# Supplementary Note: Sequential Mutations in a Minibinder Against a Helix-Turn-Helix Domain-Containing Protein

Target, a helix-turn-helix domain-containing protein from Rhodospirillales: MGFLMSMDESPSHAAANLAKSGRIVGFQINSARQERNLTRRDLGDLLGVSPEQVERYETGEEAVPAGKLYRISELFGLPVTDFFRQPD

Starting design, a minibinder of 81 residues: MVSSDEIGDELLEMLAEEKDEEAKKWIIGMFEYIHKNPRDYDFSDIIDIFSELGYKPDEPNGKRILKKLKEFMDEVEKENQ

A model of the two together, with the target as the first chain:
């Protein structure tokens, strides 16, 4: 993680921004899922992934692919921008 | 040509780095369009979509977004040779 965060023309700033956004997106997925009383297994079934994969998305350990995020936005009836909203 | 999934991943990366609110709106509009209409796109299609959505390709934000997408799509197409 830190090794890829070099500052010199490297993607270190971009990588840090992507990691931060992954945690923000994951947080918002988790929040919206829980608000709808869905388990990670429930969401996994809707997305075609395991509940462990849902957990990795929600923690930011793994980036949500664009198509899956669009699908989540459709399932939840939320604009994709809601998943980038900074948590309080 | 580049798939909607590949373009979508790039658009999300661009969105994550973007600070300008108008630029964010344009990136989001492109993202929603290509996932609502999944297919392979070439760069001329991207220009057409940008214009169809009412975005200004000759303004600094438009030039920057289109330049990033052009570079990305050229790189992907090179890999598909």
């Amino acid at each position: 993680m830190g090794f890829l965060m070099s500052m010199d023309e490297s993607p270190s700033h971009a990588a840090a921004n992507l990691a931060k956004s992954g945690r923000i997106v994951g947080f918002q997925i988790n929040s919206a899922r829980q608000e709808r009383n869905l388990t990670r297994r429930d969401l996994g079934d809707l997305l075609g992934v395991s509940p462990e994969q849902v957990e990795r998305y929600e923690t930011g350990e793994e980036a949500v692919p664009a198509g899956k995020l669009y699908r989540i936005s459709e399932l939840f009836g939320l604009p994709v921008t809601d998943f980038f909203r900074q948590p309080d | 040509m580049v798939s909607s999934d590949e373009i979508g991943d790039e658009l999300l990366e661009m969105l994550a780095e973007e600070k300008d609110e108008e630029a964010k709106k344009w990136i989001i509009g492109m993202f929603e369009y290509i996932h609502k209409n999944p297919r392979d796109y070439d760069f001329s299609d991207i220009i057409d979509i940008f214009s169809e959505l009412g975005y200004k390709p000759d303004e600094p934000n438009g030039k920057r977004i289109l330049k990033k997408l052009k570079e990305f799509m050229d790189e992907v197409e090179k890999e598909n040779q």

Both the structures and the binding effects described here are computed by a model; none is measured.

## E32N/H35M

Both mutations fall on binder helix 2. In the starting design, H35 lies against A66 and Y70 of the target, while E32 sits at the edge of the interface and makes only marginal contact with target Y70 and V80. The double mutant is a much better predicted binder than the starting design, so N32 and M35 are carried forward as the running best. M35 covers the same two target residues as the histidine did, and N32 still only grazes Y70 and V80. A plausible reason is that methionine, flexible and largely apolar, suits the surface of A66 and Y70 better than the more polar histidine. The contribution of E32N, which removes a negative charge, is not separated.

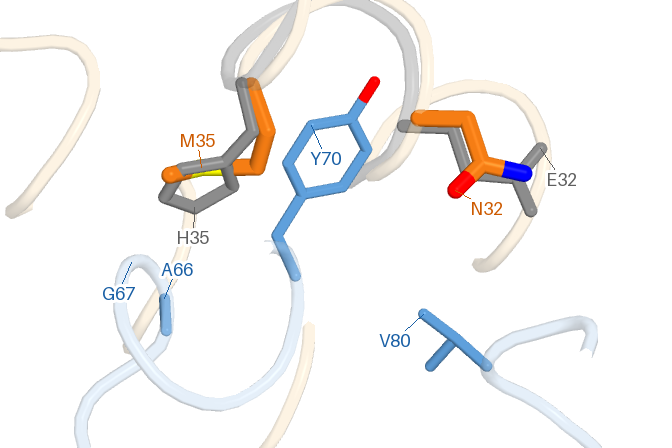
Close-up of H35M and E32N, with the old side chains gray, the new ones orange, and target residues A66, G67, Y70 and V80 blue. Here and below, any dashes link polar atoms that lie close in one sampled model; the text goes by what most predictions agree on, which may be fewer bonds.

## E10K/F72H

E10 is on helix 1 and F72 on helix 4, and neither has a steady contact with the target in the running best. The first mutation reverses a charge; the second replaces an aromatic ring with a smaller, more polar one. Together they are predicted to be neutral, and the running best stays as it is. K10 and H72 also remain without steady target contacts. The result is what one might expect of positions outside the interface, although two small opposing effects could also cancel.

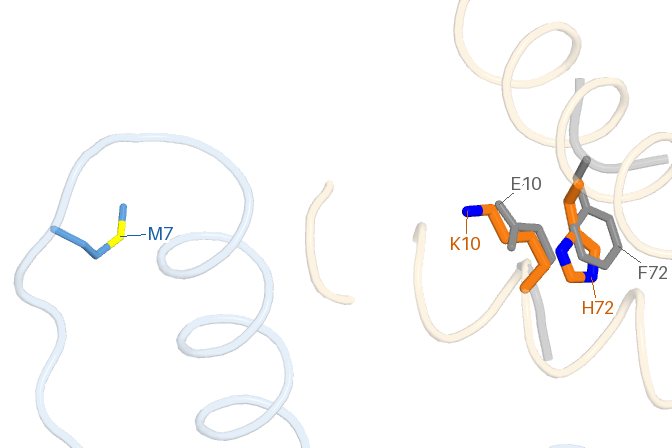
Close-up of F72H and E10K, with target residue M7 drawn.

## L12A/E75P

L12, on helix 1, packs against three target residues at once: A66, L69 and F84. E75, on helix 4, has no steady target contact. This mutant is a far poorer predicted binder, and neither mutation is kept. A12 retains only a slight touch on target F84, while P75 stays clear of the target. The loss of leucine's apolar bulk probably accounts for much of the decrease, but proline can disturb a helix, so E75P may contribute too.

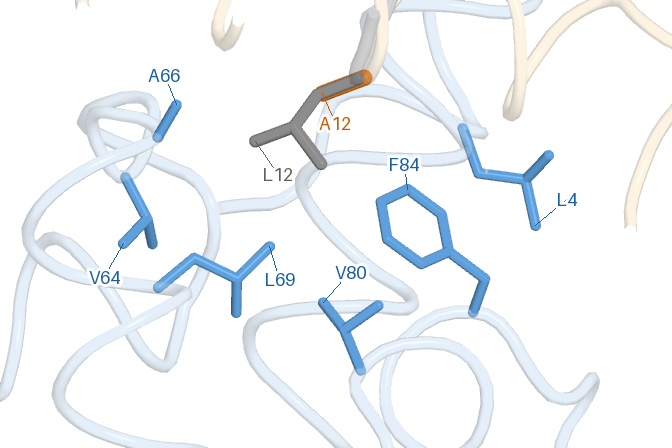
Close-up of L12A, with target residues L4, V64, A66, L69, V80 and F84 drawn.

## F31L/M35F

Here two neighbors in the helix 2 contact surface change together. F31 packs on target A66, Y70 and V80, and M35 on A66 and Y70. The pair of mutations is predicted to be severely damaging, and the running best keeps F31 and M35. The model finds no reliable placement for the mutant, so its new contacts cannot be described. An aromatic ring at 35 evidently does not make up for the one removed from 31, which suggests that the position of the ring matters as well as its presence.

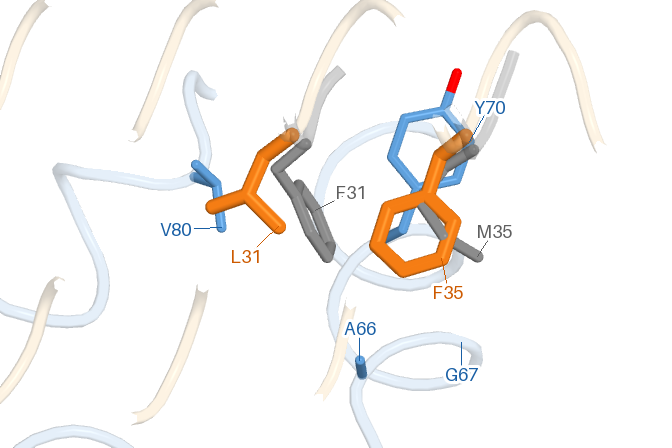
Close-up of M35F and F31L, with target residues A66, G67, Y70 and V80 drawn.

## I28T/F31L

I28 precedes F31 by about one turn of helix 2 and packs on target T81. F31 again starts from its contacts with A66, Y70 and V80. Predicted affinity decreases sharply with this pair, and both mutations are dropped. T28 still rests on target T81, but L31 reaches only V80, leaving A66 and Y70 without their contact from position 31. The smaller, non-aromatic leucine is a likely source of the loss, though I28T is not tested apart from it.

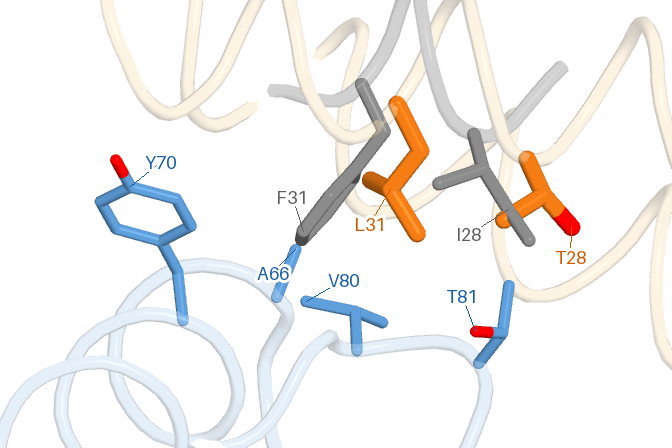
Close-up of F31L and I28T, with target residues A66, Y70, V80 and T81 drawn.

## F31L/E79Y

F31L now appears beside a mutation on helix 4, where E79 has no steady target contact. The mutant is a far poorer predicted binder than the running best, which is retained. The binder shifts on the target: L31 now packs on F84 instead of A66, Y70 and V80, and L12 gives up L69. Some contacts appear in exchange, with A16 meeting target L18, N32 meeting V80 and K36 meeting Y70. These do not compensate. Since Y79 stays away from the target, the loss of the ring at 31 is the likelier cause, but this remains an inference.

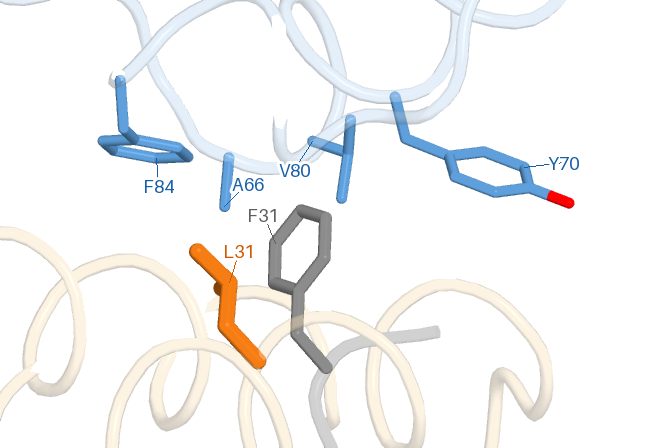
Close-up of F31L, with target residues A66, Y70, V80 and F84 drawn.

## L15I/E17Q

On helix 1, L15 packs on target F84, and E17 only brushes target L18. L15I keeps the side chain apolar and the same size but changes its branching; E17Q removes a negative charge. The combination is predicted to be strongly damaging, and L15 and E17 remain. No dependable pose emerges, so the contacts offer no direct explanation. One possibility is that target F84 is sensitive to the shape of the residue facing it, but E17Q could share the blame.

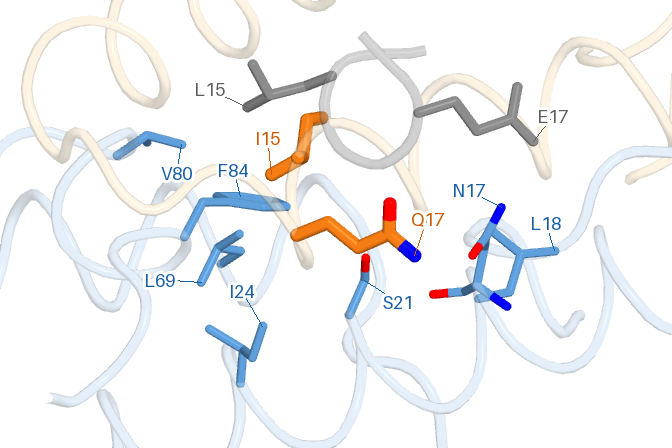
Close-up of L15I and E17Q, with the variant laid onto the earlier design's pose and target residues N17, L18, S21, I24, L69, V80 and F84 drawn.

## D9E/E13L

Both positions are on helix 1. The side chain of D9 hydrogen-bonds to the backbone of target A66. E13 hydrogen-bonds to target S6 and also packs on target L18. With both mutated, predicted affinity falls steeply, and the running best does not change. E9 preserves the hydrogen bond to A66 and adds packing on P65 and A66, while I28 gains contact with V80. L13 still packs on L18 but no longer bonds to S6. That lost polar contact is a reasonable suspect, although the longer acid at 9 may also fit less well.

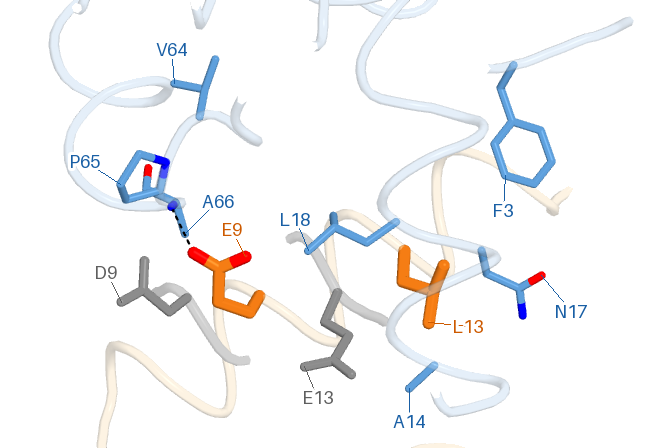
Close-up of D9E and E13L, with target residues F3, A14, N17, L18, V64, P65 and A66 drawn.

## L12Y/N32R

L12 occupies its place among target A66, L69 and F84, and N32 makes its marginal contact with Y70 and V80. This mutant puts a large, polar-tipped ring at the first position and a long, positively charged chain at the second. It is a much poorer predicted binder, and L12 and N32 stay. The computed complex is too uncertain to assign new contacts. Tyrosine may be too large for the space that leucine fills, but the effect of N32R cannot be subtracted.

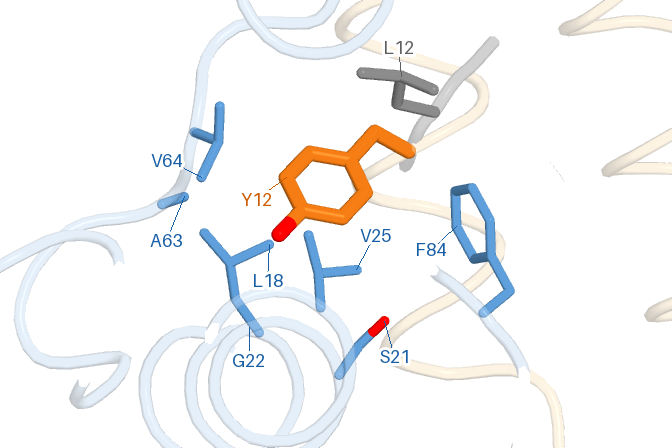
Close-up of L12Y, with target residues L18, S21, G22, V25, A63, V64 and F84 drawn.

## E13L/N32K

E13 again begins with its hydrogen bond to target S6 and its packing on L18, and N32 with its light touch on Y70 and V80. The two mutations together are predicted to be highly damaging, so neither is carried forward. The binder moves on the target. L13 still packs on L18, K32 grazes only Y70, and L15 gains contact with T81. As in D9E/E13L, leucine keeps the apolar contact but not the polar one, which is consistent with a need for a polar group at 13. N32K may add to the damage.

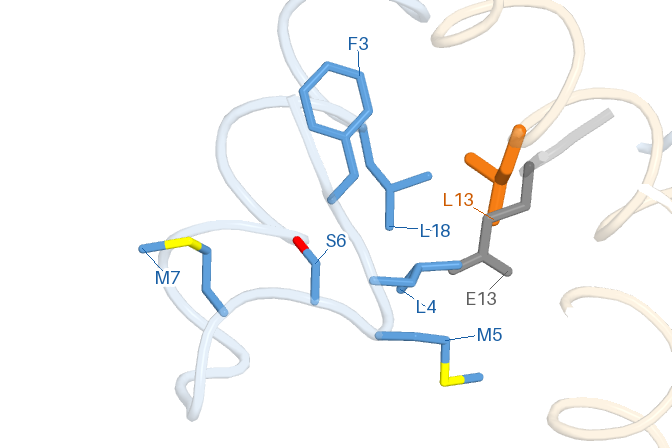
Close-up of E13L, with target residues F3, L4, M5, S6, M7 and L18 drawn.

## D9Q/E75Q

D9Q exchanges the acid that bonds to the backbone of target A66 for a longer, neutral amide. E75Q removes a charge on helix 4, away from the target. The result is a far poorer predicted binder, and D9 and E75 are retained. The model does not commit to a pose, so it is unclear whether Q9 could recover the hydrogen bond. Loss of the negative charge at 9 is a plausible cause, as E75 has no steady contact to lose.

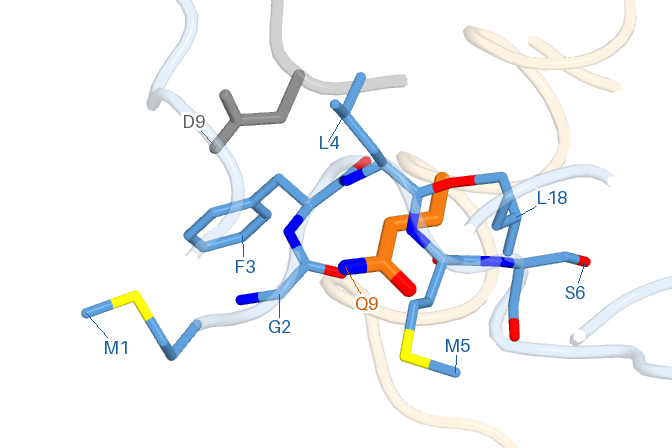
Close-up of D9Q, with the variant laid onto the earlier design's pose and target residues M1, G2, F3, L4, M5, S6 and L18 drawn.

## E13L/I28P

This pair spans two helices: E13, with its contacts to target S6 and L18, is on helix 1, and I28, which packs on target T81, is on helix 2. Predicted affinity drops heavily, and the running best stands. No trustworthy arrangement of the complex is obtained. Proline within a helix commonly disrupts it, so I28P alone could explain the outcome; this mutant therefore adds little certainty about E13L.

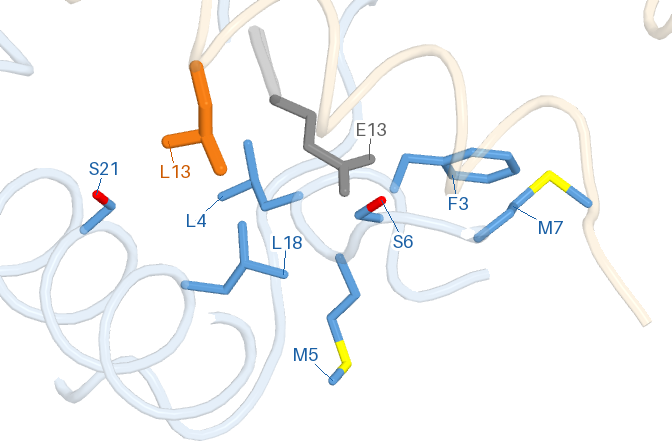
Close-up of E13L, with the variant laid onto the earlier design's pose and target residues F3, L4, M5, S6, M7, L18 and S21 drawn.

## D9G/E75Q

E75Q returns, now beside a glycine at position 9 that removes the side chain bonded to the backbone of target A66. The mutant is a poorer predicted binder than the running best, and it is not adopted, though its loss is smaller than that of D9Q/E75Q. G9 makes only slight contact with A66. The pose shifts: D5 forms a hydrogen bond to the backbone of target G67 and L15 reaches T81, but F31 loses A66. The new bond from D5 may partly replace the one from D9, which could explain the milder loss.

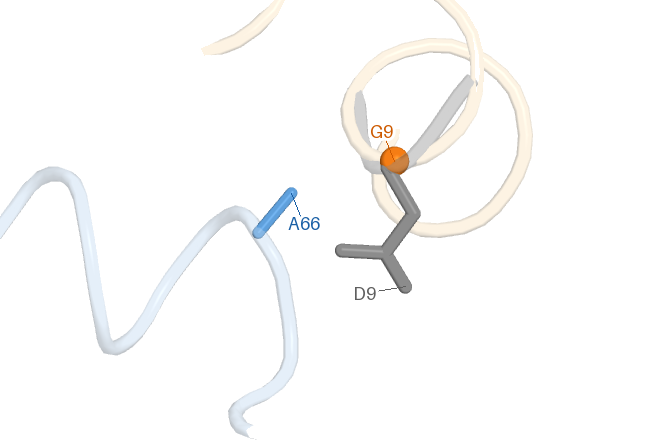
Close-up of D9G, with the old binder laid onto the new pose and target residue A66 drawn.

## L12F/M35S

L12 packs on target A66, L69 and F84, and M35 on A66 and Y70, so both mutations alter apolar contacts around A66. Phenylalanine enlarges the first side chain, and serine shortens the second and makes it polar. The double mutant is predicted to be severely damaging, and both original residues remain. Its pose is too uncertain to interpret. The loss of methionine's apolar reach is one likely factor, but the share due to L12F is unknown.

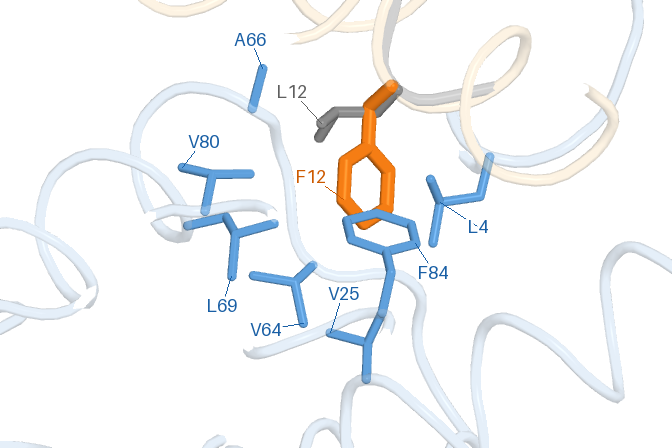
Close-up of L12F, with the variant laid onto the earlier design's pose and target residues L4, V25, V64, A66, L69, V80 and F84 drawn.

## I28A/F72H

I28 packs on target T81 from helix 2; F72, on helix 4, has no steady target contact. Alanine trims the first side chain, and histidine replaces the second. This mutant is a much better predicted binder than the running best, and A28 and H72 join N32 and M35 in the new one. A28 only skims V80 and T81, while L15 now packs on T81 as well as F84. The smaller residue may leave room for L15 to make that contact. F72H was neutral alongside E10K, which points toward I28A as the main source of the gain without proving it.

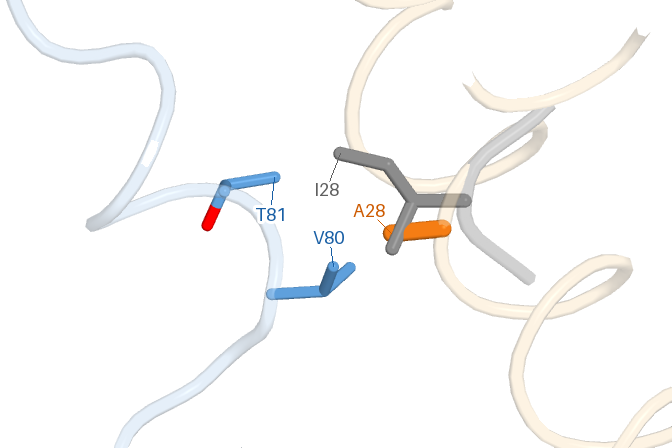
Close-up of I28A, with target residues V80 and T81 drawn.

## D9P/L15Y

Both mutations are on helix 1. D9 still hydrogen-bonds to the backbone of target A66, and L15 now packs on T81 and F84. Together, proline at 9 and tyrosine at 15 make a far poorer predicted binder, and neither is kept. The mutant has no well-defined pose. Proline cannot supply the acid's side-chain hydrogen bond, which offers one likely reason, but L15Y is confounded with it.

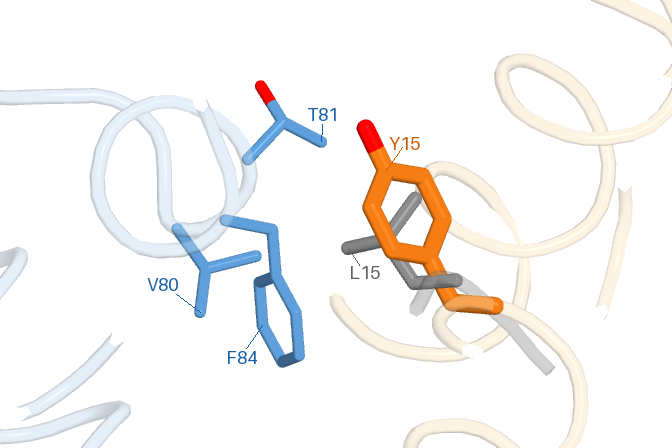
Close-up of L15Y, with target residues V80, T81 and F84 drawn.

## A16S/A28S

A16, on helix 1, packs on target F84, and A28, on helix 2, lightly touches V80 and T81. Serine adds a small polar group at each position. The change is predicted to be tolerated, with no clear gain or loss, so the alanines stay. S16 still packs on F84, and S28 still touches V80 and T81 lightly. The similar size of alanine and serine probably explains why the interface is preserved.

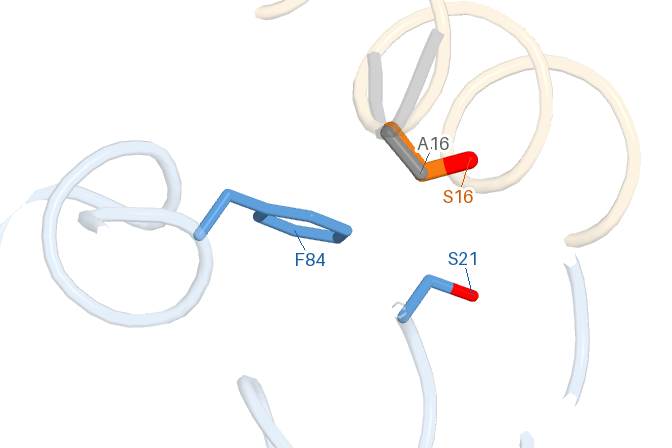
Close-up of A16S, with target residues S21 and F84 drawn.

## N32F/M35Q

On helix 2, N32 touches target Y70 and V80 only lightly, while M35 packs on A66 and Y70. Phenylalanine and glutamine take their places. Predicted affinity decreases, and the running best is unchanged. F32 now packs on Y70, and Q35 still covers A66 and Y70, but the binder shifts. Glutamine's polarity may suit this apolar contact less well than methionine, and the extra ring at 32 does not rescue the mutant.

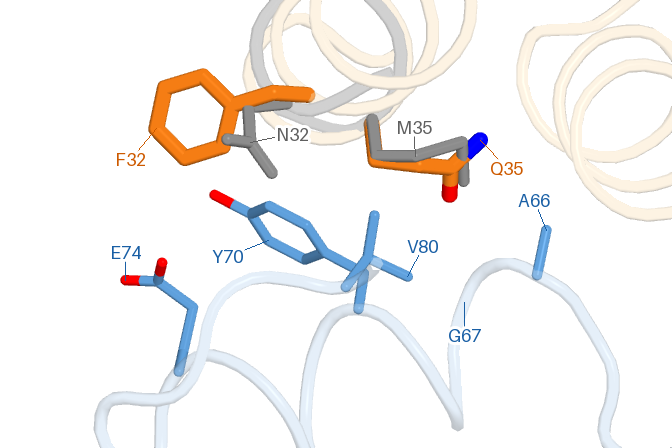
Close-up of M35Q and N32F, with target residues A66, G67, Y70, E74 and V80 drawn.

## L15Y/N32Y

Tyrosine replaces both L15, which packs on target T81 and F84, and N32, which lightly contacts Y70 and V80. The mutant is a poorer predicted binder, and both tyrosines are rejected. The contacts alone do not explain this. Y15 still packs on T81 and F84, and Y32 packs on Y70 and V80 while hydrogen-bonding to the backbone of V80. The cost may lie in fitting two bulky rings, but the model does not show which one matters more.

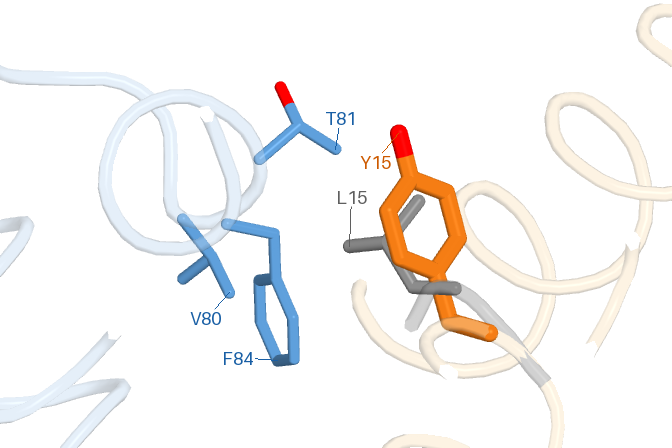
Close-up of L15Y, with target residues V80, T81 and F84 drawn.

## The Final Design

The best predicted binder is the I28A/F72H mutant, which differs from the starting design by I28A, E32N, H35M and F72H. It is predicted to bind much better than the starting design, and its modelled interface is confident.

Final design: MVSSDEIGDELLEMLAEEKDEEAKKWIAGMFNYIMKNPRDYDFSDIIDIFSELGYKPDEPNGKRILKKLKEHMDEVEKENQ

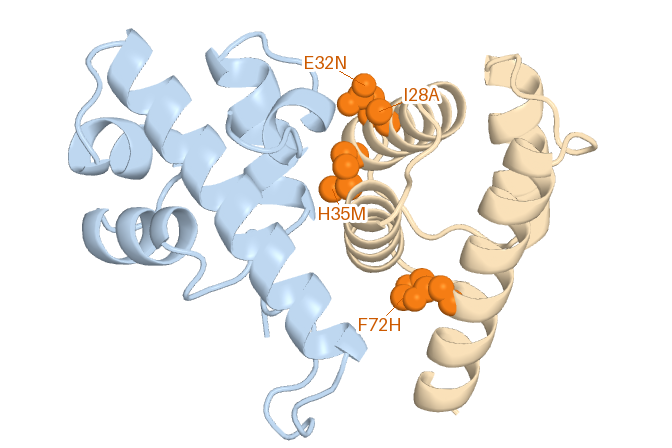
The whole final complex, with the target pale blue, the binder pale orange, and the side chains that differ from the start shown as orange spheres.

## What This Target Wants from a Binder

The predictions favor an apolar surface built from two binder helices, with a few polar contacts at its side. On helix 1, L12 meets target A66, L69 and F84, and L15 meets T81 and F84. Leucine is the best residue seen at both positions: alanine, phenylalanine and tyrosine accompany losses at 12, as do isoleucine and tyrosine at 15. On helix 2, F31 supplies an aromatic ring to A66, Y70 and V80, and all three mutants carrying F31L are much poorer predicted binders.

Position 35 favors methionine against A66 and Y70. Histidine, phenylalanine, serine and glutamine all appear in poorer designs, so neither apolar character nor length seems sufficient alone. Small residues suit positions 16 and 28, where alanine and serine perform alike. At 32, asparagine is the best residue seen; larger aromatic or positively charged replacements accompany losses, even when they add contacts.

The polar positions deserve equal care. Aspartate at 9 bonds to the backbone of A66, and no replacement matches it, including glutamate, which keeps that bond. Glutamate at 13 is favored over leucine, possibly for its bond to S6. Prolines at 9, 28 and 75 all occur in much poorer mutants and are best avoided within these helices.

Most of these lessons come from paired mutations, so the share of each residue is often uncertain. The safest course the predictions support is to preserve D9, L12, E13, L15, F31 and M35, keep 16 and 28 small, and judge a new side chain by its fit as well as by the contacts it gains.